# Designing an antibody Fv against an Enterococcus pallens DUF2922 protein

The target is a DUF2922 family protein from Enterococcus pallens, or possibly one domain of it: MNRVVKLVSLFRNGAGKSQTWSLNNPDTTKTPSQIKGLLEEMSKLNLFQKDGIRLFDTVVSAKYVETIETPIFEEVPVTR

The site spans a helix and neighbouring loops and strand, with one polar end and one largely hydrophobic end. The starting Fv is: VH: QVQLVQSGAEVKKPGASVKVSCKGSGYTFTDYAMHWVRQAPGQRLEWIGEINPENDLTKYNQKFKGRVTLTVDISASTAYMELSSLRSEDTAVYYCARSTYLGAFKIWGQGTLVTVSS VL: DVVMTQSPLSLPVTPGEPASISCRSSQSFSNPMALAALNWYLQKPGQSPQLLIYGLANRASGVPDRFSGSGSGTDFTLKISRVEAEDVGVYYCMQSFGRSPTFGQGTKVEIK

Structure prediction before any mutation:
């Protein structure tokens, strides 16, 4: 069973457009308030801009997305 | 004024344990994780681990897993680092540090010298 | 663990001259959260480390504007535009995005 967790964050950029951002293998020991604090600190950095528009202007929401893959079968390669 | 004040220097023999305290003041103790970092003489800074006071969850550098225990006493606004099975190479200055949410160590304790000698 | 490699390890400088310290990571930092977790510290002789630069390029409170940080991918730089005598000490880069925060070896800046 393969299990992958992503932190999926929704931001509004400086032009008011929504953008989704994801992080693989997030630290799941953080509380919801710590995750919000982290994303808000990120939105306050003067680092991420394109053409004068901030990429991470307003934090809208965040969630964990978990994908579980359960193998049913896998063919064994033929060796010669 | 935000401060982290650590317990005093310790001299220990190999095989013993040491427990260093770090008292936070000037902020809500449960709002931020507490980190521990050490520096052996002439060596780089080395992260030991962190504890989240809100839920007691810990993360440890694998190098120290099994020998280090991080705890908090919320009522005393104090974090503790206990290192067991001490060796001479554990001689170092041990720091506590409070991080921002993004993981910058903004506030540091004054350091605690732990000397391990026979 | 992400390995942070600094160069040079020793940097003698003349006051008033610029200085540049390189930090290279063993993994590429293309994720914005990884870049936001790249920090620089100064440890003056006999003192605790102090935060100098956070989030790749943001000066901590009270840090003079002669200090600047930059970089991308695996290559990061701290620059001092005009070194002053008070800038002596050991400079460390740090990443706090990975499972374990890790520091570079340190760069000792001293007056020659």

Numbering is sequential along each chain; H: and L: mark the binder's heavy and light chains, and target residues have no prefix. Every structure and binding outcome here is computed rather than measured.

Initially, CDR-H2 meets the polar end at D27, T29 and Q34, while CDR-H3 lies along the helix from Q34 to M42. The light chain covers the hydrophobic patch, including W21, L23, L45, L47, F48 and F56. This Fv is the first working design, and each variant is made from and compared with the current one.

1. L:M33E/L:G55E changes a methionine resting on L23, L38 and M42 and a glycine grazing L45 and L47. Predicted affinity decreases sharply. No reliable pose emerges, but carboxylates are probably costly to bury against such hydrophobic surfaces.

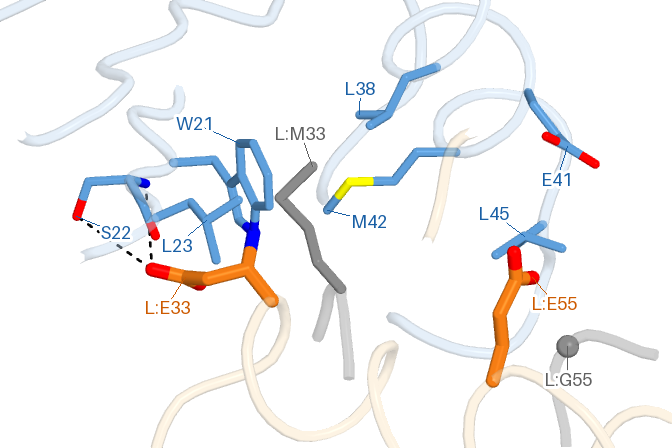
L:M33E/L:G55E near L23, L38, M42 and L45, with old side chains gray, new ones orange and target residues blue. Only one of the repeated predictions is pictured each time, with dashes for its possible hydrogen bonds; the description keeps to bonds found in a majority of the models.

2. H:Y101R/L:F97L replaces a tyrosine lying across Q34, G37, L38 and E41 and a phenylalanine against L23. The result is a decrease in predicted affinity. The pose is uncertain, though losing either flat ring may cost packing.

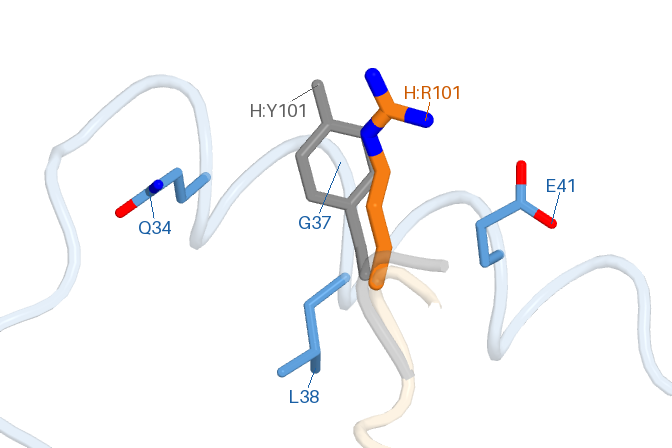
H:Y101R beside Q34, G37, L38 and E41.

3. H:Y101W/H:L102E/L:G55W alters the same tyrosine, a leucine on L38, E41 and M42, and the glycine near L45 and L47. Predicted affinity decreases greatly, and the Fv cannot be placed reliably. Repulsion between H:E102 and E41 is plausible, as is crowding by either tryptophan.

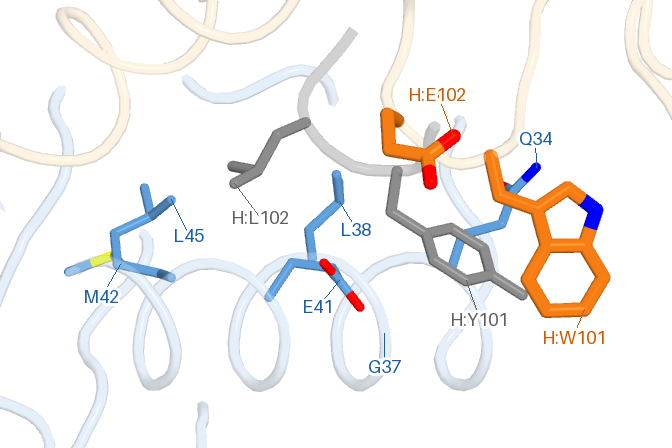
H:Y101W/H:L102E with Q34, L38, E41, M42 and L45.

4. H:D56R/H:Y101H/L:A37S changes the helix-facing tyrosine and two residues without lasting target contacts. Predicted affinity increases greatly, and this becomes the working design. H:H101 keeps the tyrosine's packing and backbone hydrogen bond to E41, adding one to K30. Nearby, H:N52 gains a hydrogen bond to the T29 backbone, and H:E54 bonds to T31 and Q34. The smaller ring may let the heavy chain settle closer, although H:R56 and L:S37, still off the target, could act indirectly.

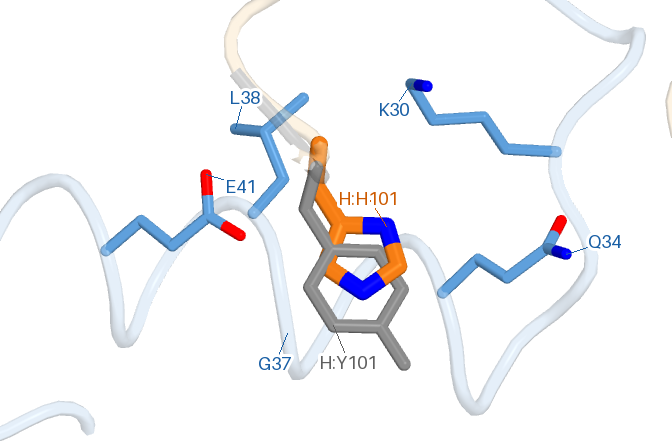
H:Y101H beside K30, Q34, G37, L38 and E41.

5. H:T30M/H:T100H replaces threonines that brush Q34 and E41, respectively. A large decrease in predicted affinity follows. H:H100 presses on E41, but H:M30 finds no stable partner, and the hydrogen bonds from H:E54 to Q34 and H:N55 to T29 disappear. Added bulk may shift CDR-H2 out of position.

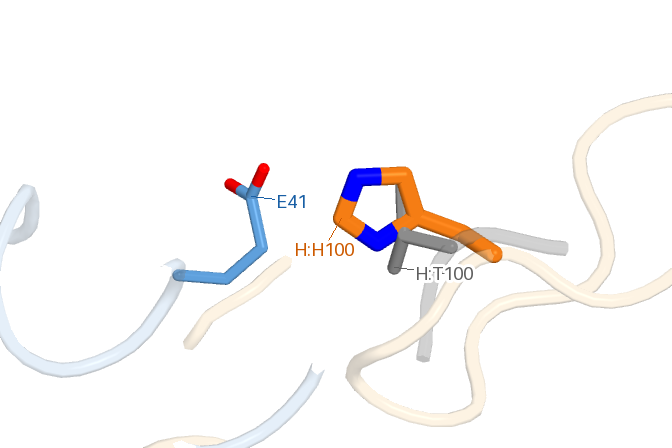
H:T100H next to E41.

6. H:A33F/L:N31D changes an alanine with no persistent contact and an asparagine skimming W21 and L23. Predicted affinity increases, so both mutations join the working design. H:F33 reaches T29 and K30, H:L102 picks up L45, and L:D31 stays peripheral. The phenyl ring probably fills unused space against the target loop, though the two mutations' effects cannot be separated.

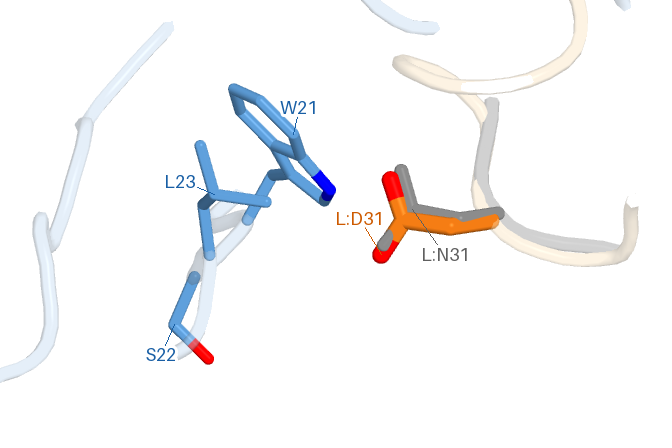
L:N31D near W21, S22 and L23.

7. H:F33S/H:N55V/H:H101V replaces that phenylalanine on T29 and K30, an asparagine bonded to the T29 backbone, and the histidine on the helix. Predicted affinity decreases steeply, leaving no trustworthy pose. Removing two rings and a hydrogen-bonding amide likely strips away too much heavy-chain contact.

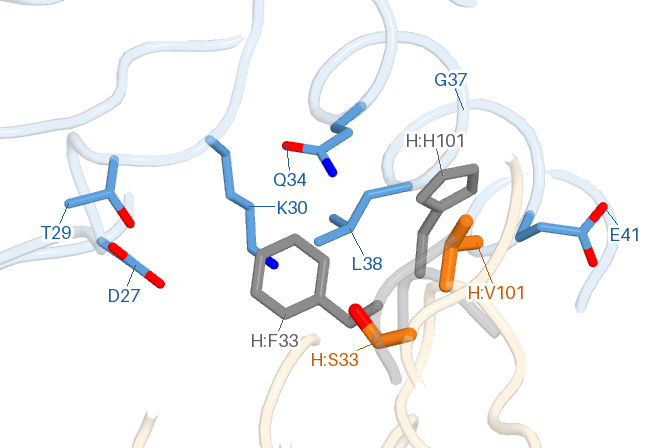
H:F33S/H:H101V with T29, K30, Q34, L38 and E41.

8. H:F33K/H:N52W changes the ring on T29 and K30 and an asparagine bonded to Q34 and the T29 backbone. Here predicted affinity decreases. H:K33 sits near the like-charged K30, and H:W52 leans on Q34 without the amide's bonds. The backbones of H:T30 and H:D31 also release Q34. These costs apparently outweigh new hydrogen bonds to E41 and N46.

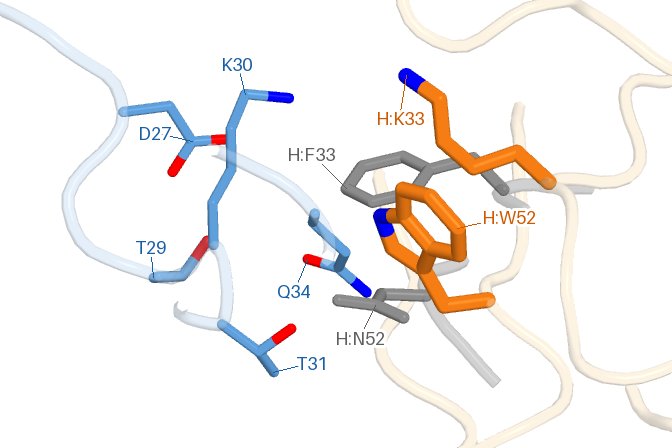
H:F33K/H:N52W among D27, T29, K30, T31 and Q34.

9. H:T100N/L:G55W alters the threonine at the edge of E41 and the glycine beside L45 and L47. Predicted affinity decreases sharply. There is no dependable pose to inspect, but tryptophan may not fit where glycine allows a close approach.

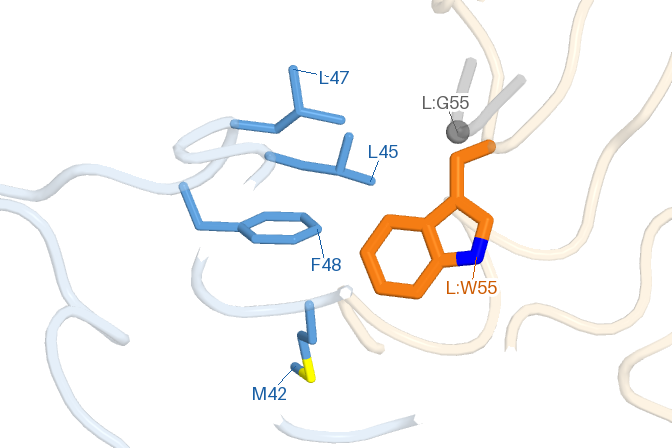
L:G55W with M42, L45, L47 and F48.

10. H:L57V/H:L102V/L:D31I shortens one leucine on T29 and another on L38, E41 and L45, and replaces the aspartate bordering the strand. The decrease in predicted affinity is large, and the pose is unresolved. Valine may lack the reach to maintain the helix packing, though any of the three mutations could contribute.

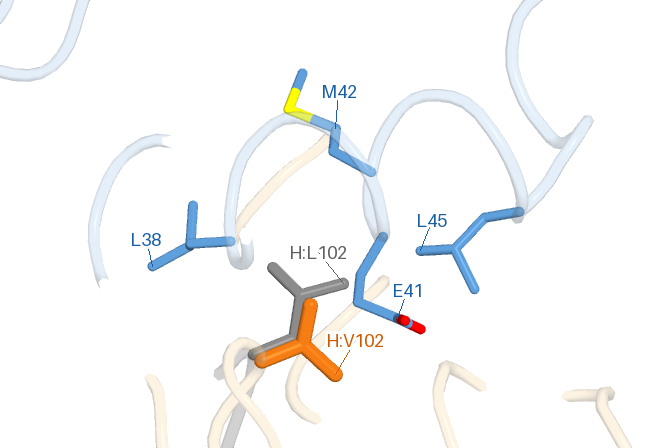
H:L102V beside L38, E41, M42 and L45.

11. H:L57Q/L:M33L changes the leucine on T29 and the methionine now contacting W21, L23, L38 and M42. Predicted affinity is essentially unchanged, and the working design stays. H:Q57 only grazes T28 and T29, while L:L33 retains packing with W21 alone. The contacts do not explain why this costs so little.

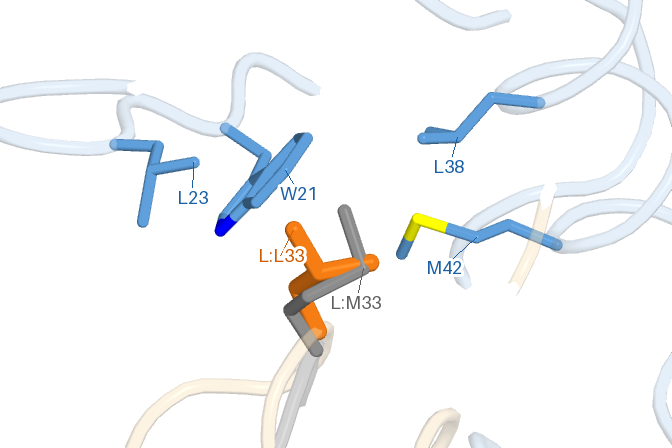
L:M33L among W21, L23, L38 and M42.

12. L:D31P/L:A36Y/L:G55L changes three residues in glancing contact: the aspartate with the strand, the alanine with M42 and L45, and the glycine with L45 and L47. Predicted affinity decreases greatly, with no reliable placement. The larger side chains may crowd L45, and proline could distort CDR-L1.

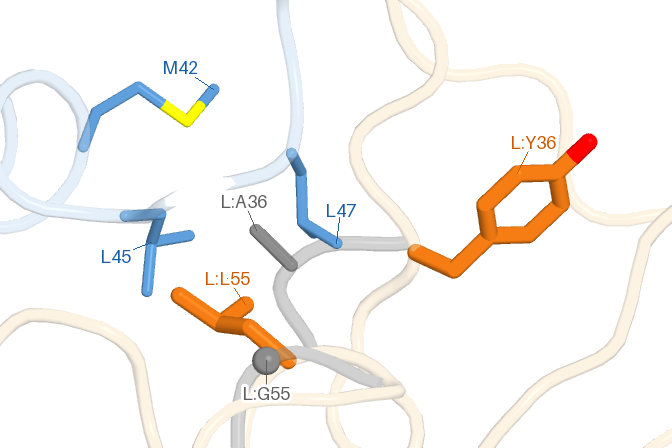
L:A36Y/L:G55L laid onto the working design's pose, with M42, L45 and L47.

13. H:D31K/H:K106L/L:M33F replaces an aspartate whose backbone bonds to Q34, a lysine without regular contact, and the methionine in the hydrophobic patch. Predicted affinity holds about level, and the mutations are not kept. H:K31 preserves the bond, as main-chain atoms can despite a charge reversal. L:F33 meets W21, L38, L39 and M42, suggesting that this patch accepts different hydrophobic shapes.

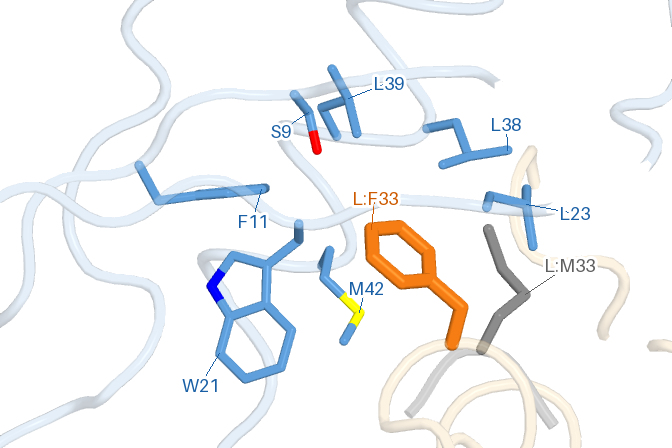
L:M33F with W21, L23, L38, L39 and M42.

14. L:S30N/L:G98S changes two residues that do not consistently reach the target. There is no appreciable change in predicted affinity, so the working design stands. Neither replacement engages the target, which probably explains the tolerance.

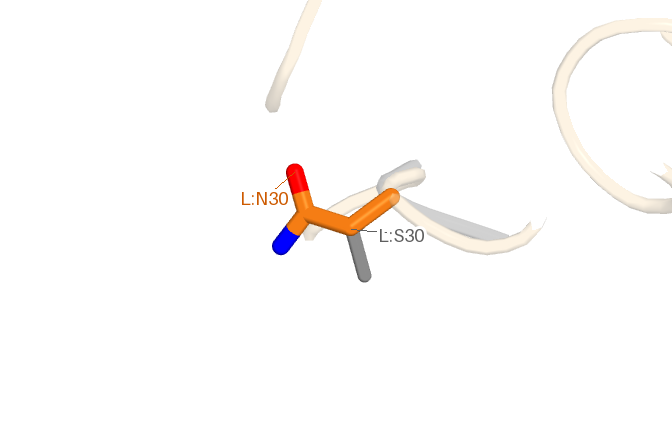
L:S30N, with no target residue close enough to draw.

15. H:T100E/H:H101L replaces the threonine near E41 and the histidine across Q34, G37, L38 and E41. Predicted affinity decreases. Leucine keeps the helix contacts and also touches K30, but H:E100 brings negative charge beside E41, and H:T30 and H:D31 lose their bonds to Q34. Repulsion is a likely contributor.

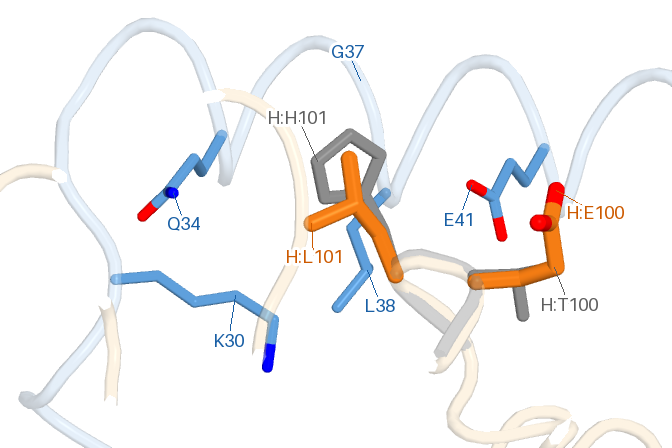
H:T100E/H:H101L beside K30, Q34, G37, L38 and E41.

16. H:E54I/H:L57F/L:G55L changes the glutamate bonded to T31 and Q34, the leucine on T29, and the glycine by L45 and L47. Predicted affinity decreases steeply. H:F57 still meets T29 and L:L55 rests on L45, but isoleucine cannot supply the glutamate's hydrogen bonds. CDR-H1 also loses its bonds to Q34 and its packing against T29. The extra hydrophobic contact seems a poor exchange for that network.

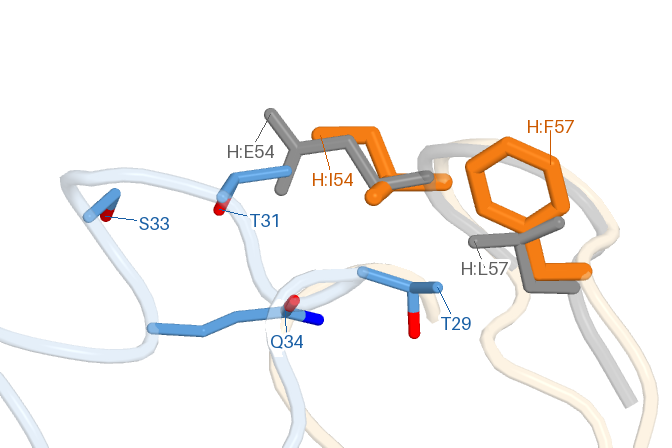
H:E54I/H:L57F near T29, T31, S33 and Q34.

The best design overall is variant 6, carrying H:A33F/H:D56R/H:Y101H/L:N31D/L:A37S. Its interface is confidently modelled, and its predicted affinity is far above that of the starting Fv. Its sequence is: VH: QVQLVQSGAEVKKPGASVKVSCKGSGYTFTDYFMHWVRQAPGQRLEWIGEINPENRLTKYNQKFKGRVTLTVDISASTAYMELSSLRSEDTAVYYCARSTHLGAFKIWGQGTLVTVSS VL: DVVMTQSPLSLPVTPGEPASISCRSSQSFSDPMALASLNWYLQKPGQSPQLLIYGLANRASGVPDRFSGSGSGTDFTLKISRVEAEDVGVYYCMQSFGRSPTFGQGTKVEIK

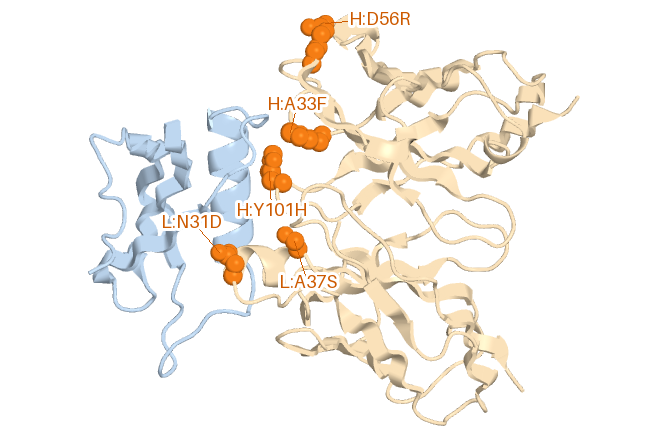
The final complex, with the target pale blue, the binder pale orange and side chains that differ from the start as orange spheres.

Because mutations always come in groups here, preferences at single positions are inferences. At the polar end, the predictions favor hydrogen-bonding side chains, with H:N52, H:E54 and H:N55 together engaging the T29 backbone, T31 and Q34. The backbones of H:T30 and H:D31 also hold Q34, and an aromatic H:F33 covers T29 and K30. Along the helix, they favor a compact ring at H:101 and leucine at H:102, both with backbone bonds to E41.

At the hydrophobic end, the predictions favor nonpolar cover from L:P32, L:M33, L:L35, L:Y54, L:L56 and L:F97, with leucine or phenylalanine also tolerated at L:33. They favor keeping L:G55 and H:T100, since every variant replacing either decreases predicted affinity; sparse contact need not mean spare room. The changes they argue against are acids facing the hydrophobic patch or E41, positive charge beside K30, extra bulk near L45, and hydrophobic replacements for the hydrogen-bonding residues of CDR-H2.